# Fitting an antibody to a DUF2250 protein

How can a binder grip a surface where acidic and basic side chains crowd around small hydrophobic patches? It must cover the nonpolar parts without stranding polar groups that give up their water. That is the problem posed by this DUF2250 domain-containing protein from Thermococci.

Target: MAKSPKLMALLKLIDDLGENAYWPQIVNKANNYGLKFIELRPLLEYALKKGYVREEGEIYVINVKIKR

Starting antibody Fv: VH: EVQLVESGAEVKKPGASVKVSCKASGYTFTDYFIHWVRQAPGQRLEWMGWINPNIGITKYSQKFQDRVTITRDTSASTAYMELSSLRSEDTAIYYCARLNRRPPDSDYISPGYALGYWGQGTLVTVSS VL: QSALTQPASVSGSPGQSITISCTGTSSDFGNKYYVSWFQQHPGKAPKLMLYDVSERPSGVSSRFSGSKSGNTASLTISGLQAEDEADYYCSSRLPDFRFVFGGGTKLTVL

Modelled complex:
Amino acid sequence: MAKSPKLMALLKLIDDLGENAYWPQIVNKANNYGLKFIELRPLLEYALKKGYVREEGEIYVINVKIKR
Amino acid sequence: EVQLVESGAEVKKPGASVKVSCKASGYTFTDYFIHWVRQAPGQRLEWMGWINPNIGITKYSQKFQDRVTITRDTSASTAYMELSSLRSEDTAIYYCARLNRRPPDSDYISPGYALGYWGQGTLVTVSS
Amino acid sequence: QSALTQPASVSGSPGQSITISCTGTSSDFGNKYYVSWFQQHPGKAPKLMLYDVSERPSGVSSRFSGSKSGNTASLTISGLQAEDEADYYCSSRLPDFRFVFGGGTKLTVL
């Protein structure tokens, strides 16, 4: 399945943040990836549900390898 | 160019403490954790802990948590590792390290990252 | 702290290929992509050679390749050269961005 441009932007943001991918930092950097604040929670919940991302405590980590 | 430059070698007696510094340059200091890893003579690399320099939060290896304190000074782009109650088996080279970053034009997104940048190492010798 | 198992030593002749193994448990490899490899020459800091199982950082020769099957990761060096003589360590990322390392493998080039 092709992934939406907004979902890919979120995944790239989380990937780029690495060990620093906690919610305040995702919010702080989102605009640099073309993501608006209102878009973040729905995209993140979708990514969690599909298993693209998982939580390690308060940190979000990429969970699968994804071709861009 | 990312660089991590550590303080010079130390000689200590058992029971003393040592504080090693790690000055970072070539990147935004608060964007990456600083990890500390040591290597005793002829031994494997051993992870000790990290600090998130943005907010000062740390995580320590269970082995070291009672004796290690990792701190930072963001205005100096410098992290510190202090190990107390030194013993002869603490003789080792102490490294600071930072995660590598996938190139911005990479064909993929992936869960794997590793310690890609290392200080030159600080030899700490503990002897009576 | 967990440990990864590597052979103590391997050897090869210039121009040959050699493979170094790294074996752990499923908990040591919490994600199949969490494997990295380091080269260490005497008196030097470790140098990252591979991460993500098989990805090379900028400046690392394509002679270095990696793979993983089950709980065993492999580093392969093709076209072996004298300067490849060093210690090699595998590593895995654990939860909370902790790290575990293998015991190291001394590569000798004969």

Numbering runs sequentially along each chain. All structures and binding verdicts here come from computation, not measurement.

Initially, heavy-chain CDR-H3 lies along target residues I62 to R68 and the helix bearing D15. CDR-H1 and CDR-H2 meet target E19 and N20, while the light chain reaches R54, E56 and K65. Each candidate is built on the incumbent, the best design so far, and its substitutions carry forward only if it takes that place.

## 1. Heavy-chain Y113H

Problem: Can histidine replace this CDR-H3 tyrosine?

Solution: Y113H performs about level with the incumbent in silico. Tyrosine rests against target G18, histidine against D15. One polar ring apparently serves as well as the other.

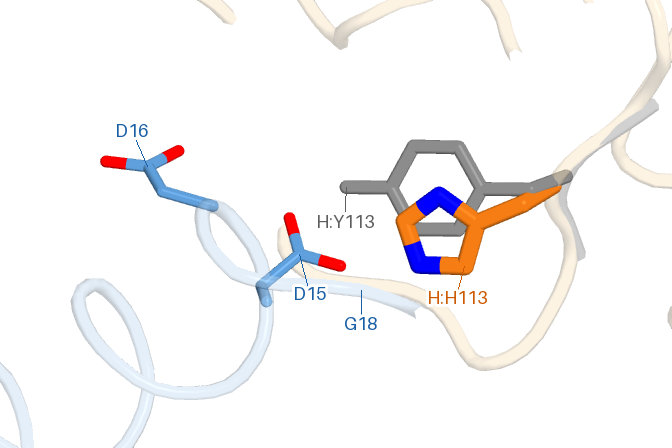
Heavy-chain Y113H near target D15, D16 and G18, with the old side chain gray, the new orange and the target blue. Throughout, dashed lines are the polar contacts of just the one model drawn; a bond that most other predictions lack is treated as absent in the text.

## 2. Heavy-chain N54L

Problem: What does leucine do here in CDR-H2?

Solution: N54L is predicted to bind better and becomes the incumbent. Asparagine only grazes target Q25, whereas leucine packs against Q25 and Y22. Covering the aromatic ring plausibly helps, although heavy-chain R102 loses its salt bridge to target D15.

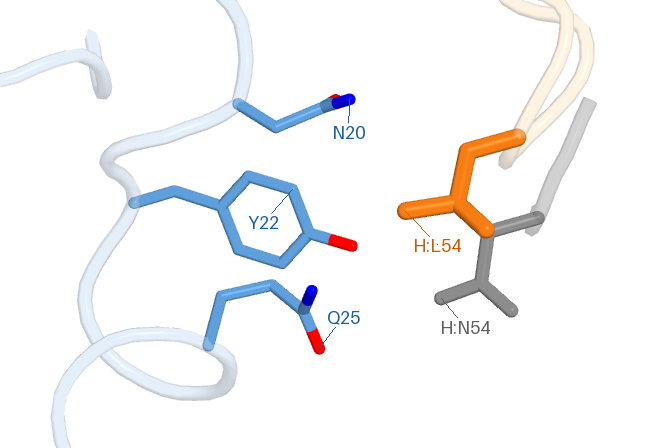
Heavy-chain N54L with target N20, Y22 and Q25.

## 3. Light-chain D96G

Problem: Does this CDR-L3 position need a side chain?

Solution: D96G underperforms in silico. Its backbone still hydrogen-bonds to target E56, but light-chain N31 lets go of target N63. Glycine's flexibility may unsettle the neighboring loops.

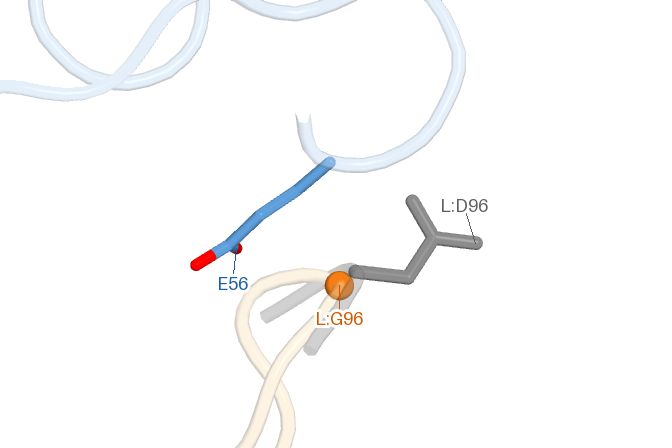
Light-chain D96G with target E56.

## 4. Heavy-chain S110D+P111L

Problem: How does CDR-H3 take an acid and a leucine together?

Solution: The model predicts worse binding for S110D+P111L. Aspartate extends serine's contact with target K65 to I62 and V64, and hydrogen-bonds to K65's backbone. Leucine, however, leaves proline's seat on I62, N63 and V64 for D15. That departure may be the cost, though neither substitution is isolated.

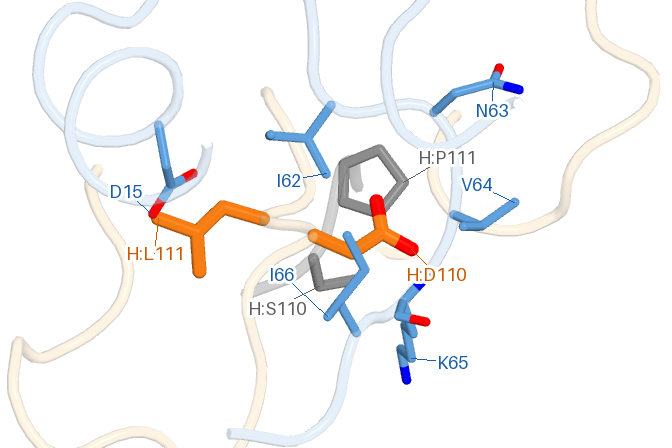
Heavy-chain S110D+P111L with target D15 and I62 to I66.

## 5. Heavy-chain Y108R+P111R

Problem: What happens when CDR-H3 gains these arginines?

Solution: Y108R+P111R is predicted to bind worse. Tyrosine lies against target K65 and K67, while R108 brings positive charge near K65. R111 keeps no stable contact where proline covers I62 to V64. Repulsion and lost packing could both contribute.

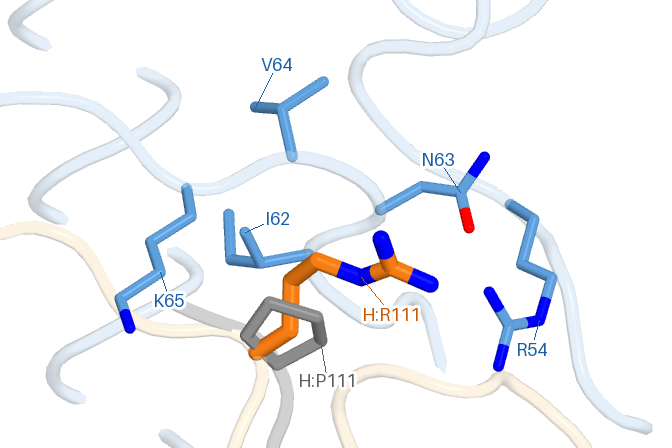
Heavy-chain P111R with target R54 and I62 to K65.

## 6. Heavy-chain N52E

Problem: Can glutamate stand in for this CDR-H2 asparagine?

Solution: N52E underperforms by a wide margin in silico. Asparagine hydrogen-bonds to target N20, but glutamate merely brushes N20 and Y22. Heavy-chain T30 also loses its bond to N20. A charged group that cannot donate hydrogen bonds probably suits this spot poorly.

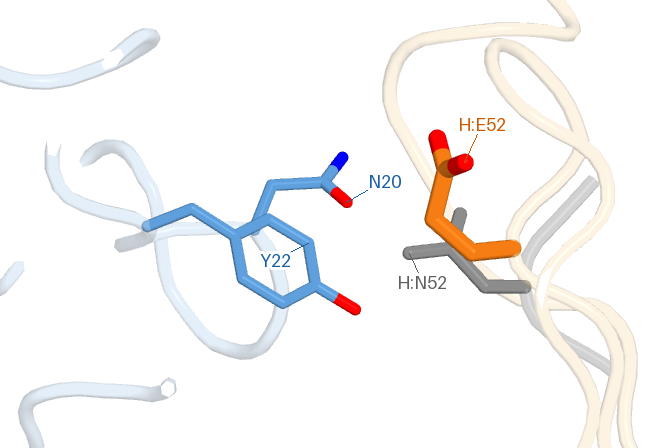
Heavy-chain N52E with target N20 and Y22.

## 7. Heavy-chain Y113F

Problem: Does this CDR-H3 tyrosine's hydroxyl matter?

Solution: Predicted binding is worse with Y113F. In the incumbent, tyrosine hydrogen-bonds to target D15; phenylalanine cannot, and settles against G18. Together with histidine's earlier showing, this suggests a preference for a ring bearing a donor.

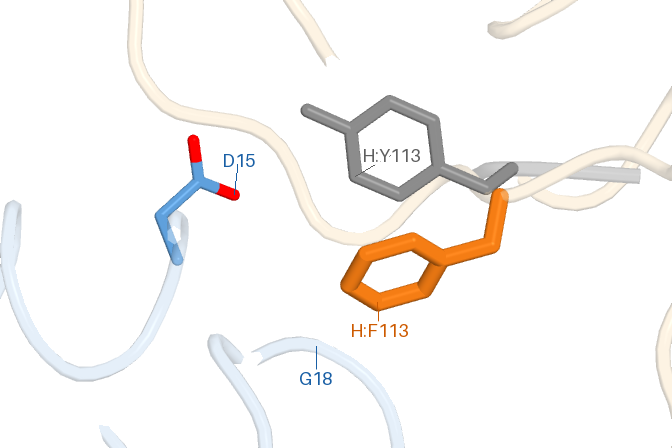
Heavy-chain Y113F with target D15 and G18.

## 8. Heavy-chain R101L+I109Y

Problem: What follows from removing a CDR-H3 charge while adding a ring?

Solution: R101L+I109Y is predicted to bind far worse. Leucine forfeits arginine's hydrogen bond to the backbone of target D15. Tyrosine retains isoleucine's packing on L11, K12, D15, I62 and R68 and its backbone bond to I66, and adds packing on I66. Burying a hydroxyl might be costly, but these contacts hardly explain so large a drop.

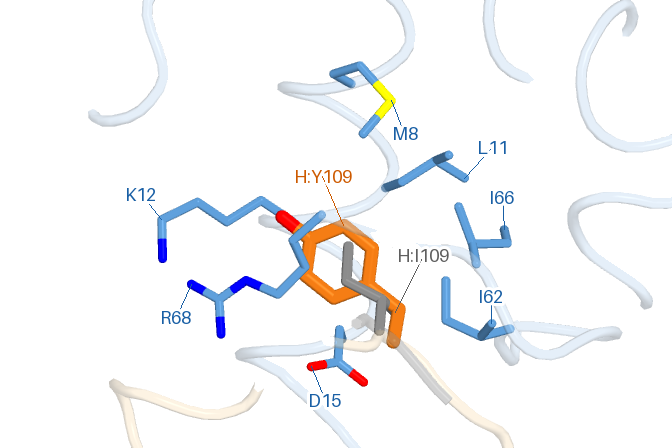
Heavy-chain I109Y with target M8, L11, K12, D15, I62, I66 and R68.

## 9. Heavy-chain I109D + light-chain N31A

Problem: How does an acid in CDR-H3 fare alongside alanine in CDR-L1?

Solution: I109D+N31A underperforms the incumbent in silico. Aspartate abandons isoleucine's pocket, only skimming target K65 and I66, and nearby backbone bonds to R68 disappear. Alanine gives up asparagine's hydrogen bonding to target N63. Charge likely suits the partly hydrophobic pocket poorly, but either substitution could be responsible.

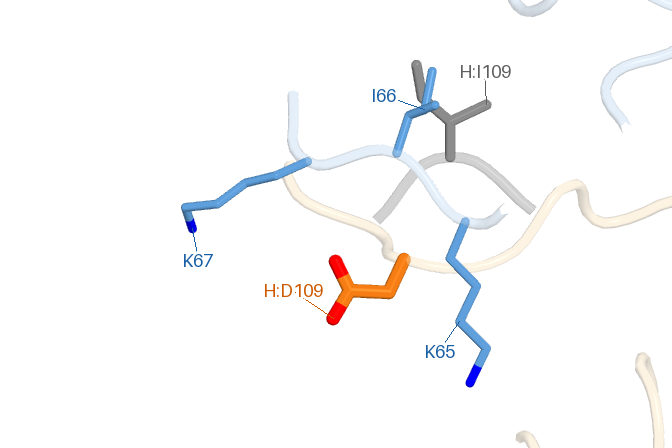
Heavy-chain I109D with target K65, I66 and K67, the old binder laid onto the new pose.

## 10. Heavy-chain R101L+Y108K

Problem: What if a positive charge moves along CDR-H3?

Solution: For R101L+Y108K, the prediction is worse binding. Leucine loses arginine's hold on the backbone of target D15. Lysine surrenders tyrosine's packing on K65 and K67, scarcely reaching D15 and I66. Like arginine, it may be unwelcome among the target's lysines, though its share is uncertain.

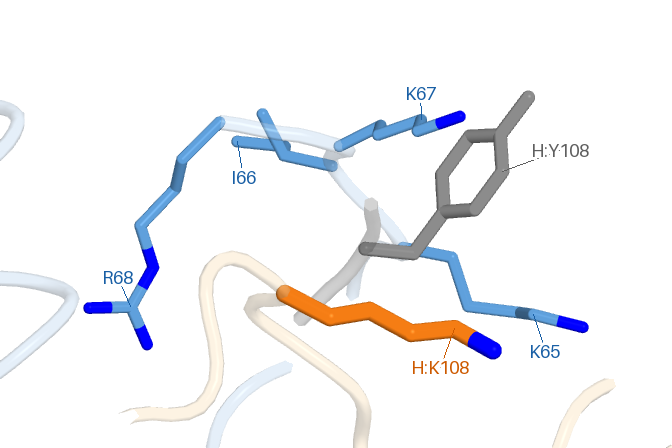
Heavy-chain Y108K with target K65 to R68.

## 11. Light-chain D96N

Problem: Does the charge at this CDR-L3 position matter?

Solution: D96N leaves predicted binding essentially unchanged, so the incumbent stays. The backbone bond to target E56 persists. Since glycine fares worse, having a side chain seems to matter more than its charge.

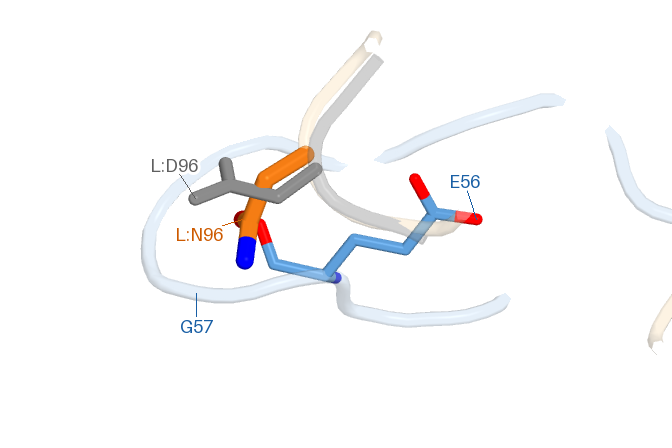
Light-chain D96N with target E56 and G57.

## 12. Heavy-chain N52D+Y113E

Problem: Can CDR-H2 and CDR-H3 each take an acid?

Solution: N52D+Y113E underperforms severely in silico. The original residues hydrogen-bond to target N20 and D15, respectively, but this candidate has no reliable pose to inspect. Replacing donors with acids near D15 and E19 plausibly causes repulsion.

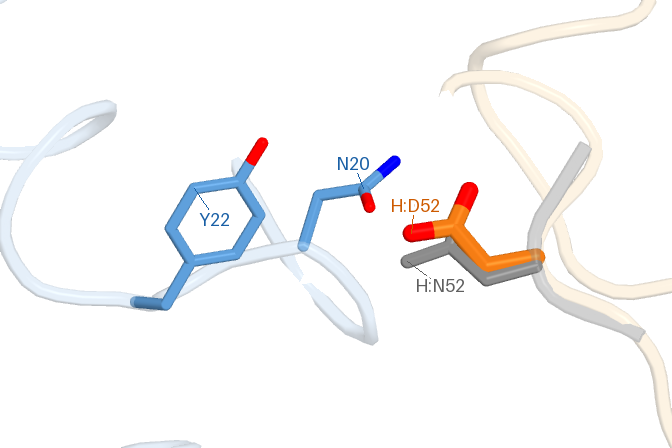
Heavy-chain N52D with target N20 and Y22, the candidate laid onto the earlier design's pose.

## 13. Heavy-chain S110A

Problem: Is alanine equivalent to this CDR-H3 serine?

Solution: S110A is predicted to bind worse. Both residues touch target K65, so direct contacts offer no explanation. The loop may shift, since heavy-chain P104 loses its bond to target R68 and Y113 trades target D15 for V61 and I62.

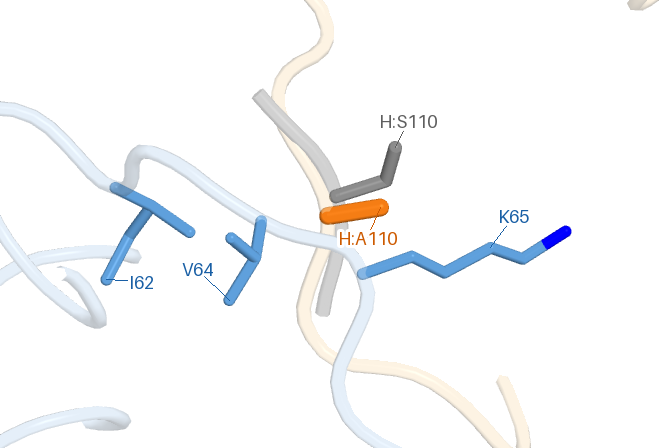
Heavy-chain S110A with target I62, V64 and K65.

## 14. Heavy-chain I109F+S110I

Problem: What do larger nonpolar neighbors do in CDR-H3?

Solution: I109F+S110I outperforms in silico and takes over as incumbent. Phenylalanine keeps isoleucine's pocket contacts and backbone bond, adding packing on target I66. I110 leaves serine's contact with K65 and only grazes D15 and I62. Heavy-chain R102 gains salt bridges to target D15 and D16, though it nears the like-charged K12. Fuller packing and charge pairing may both help, but neither substitution can be credited alone.

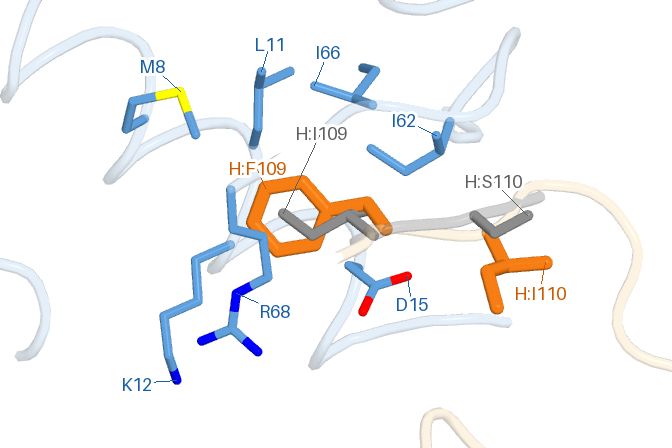
Heavy-chain I109F+S110I with target M8, L11, K12, D15, I62, I66 and R68.

## 15. Heavy-chain F33N

Problem: What if a small amide replaces this CDR-H1 ring?

Solution: Predicted binding is better with F33N, making it the incumbent. Asparagine preserves phenylalanine's backbone bond and packing with target E19 but loses I59. Heavy-chain N52 now bonds to E19's backbone, and heavy-chain I57 packs on target Y22. Less bulk may let CDR-H2 settle closer.

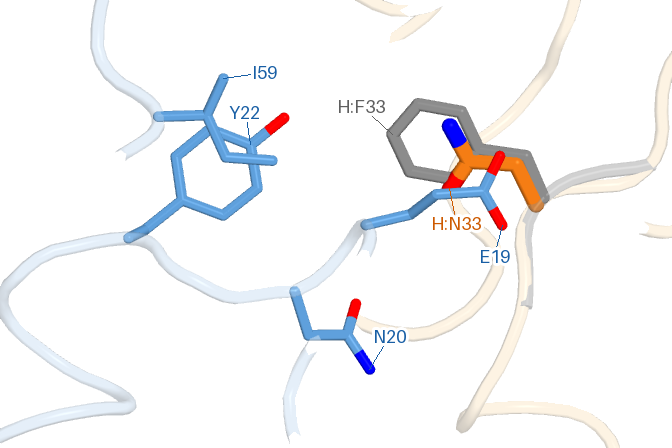
Heavy-chain F33N with target E19, N20, Y22 and I59.

## What this target wants

The best design combines heavy-chain F33N+N54L+I109F+S110I. It has a confidently modelled interface and is predicted to bind far better than the start.

Final Fv: VH: EVQLVESGAEVKKPGASVKVSCKASGYTFTDYNIHWVRQAPGQRLEWMGWINPLIGITKYSQKFQDRVTITRDTSASTAYMELSSLRSEDTAIYYCARLNRRPPDSDYFIPGYALGYWGQGTLVTVSS VL: QSALTQPASVSGSPGQSITISCTGTSSDFGNKYYVSWFQQHPGKAPKLMLYDVSERPSGVSSRFSGSKSGNTASLTISGLQAEDEADYYCSSRLPDFRFVFGGGTKLTVL

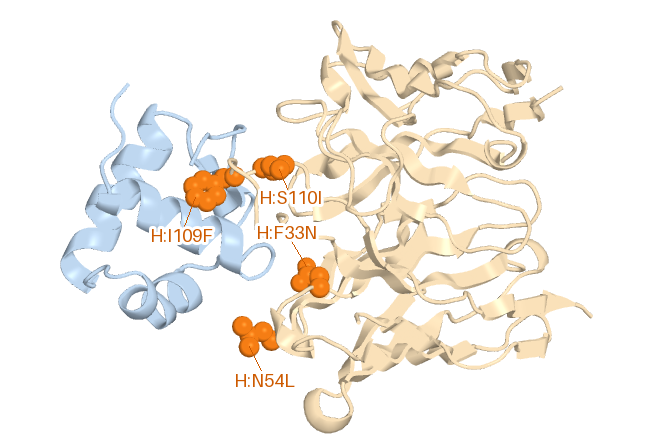
The final complex, target pale blue and binder pale orange, with side chains that differ from the start as orange spheres.

Around target E19 and N20, the predictions favor neutral amides at heavy-chain 33 and 52, with leucine at 54 beside Q25. Target D15 suits a donor-bearing ring at heavy-chain 113. Judging from paired substitutions, they also favor a nonpolar heavy-chain 109 in the pocket lined by target L11, I62 and I66, with heavy-chain Y108 and P111 lying along the target's I62 to K67 stretch. Light-chain E55 and R93, never varied, pair with target K65 and E56, and light-chain 96 accepts aspartate or asparagine.

The predictions disfavor glutamate at heavy-chain 52, alanine at 110, phenylalanine at 113 and glycine at light-chain 96. Less certainly, they argue against positive charge at heavy-chain 108, acid or tyrosine at 109, acid at 113, and replacing R101 or P111.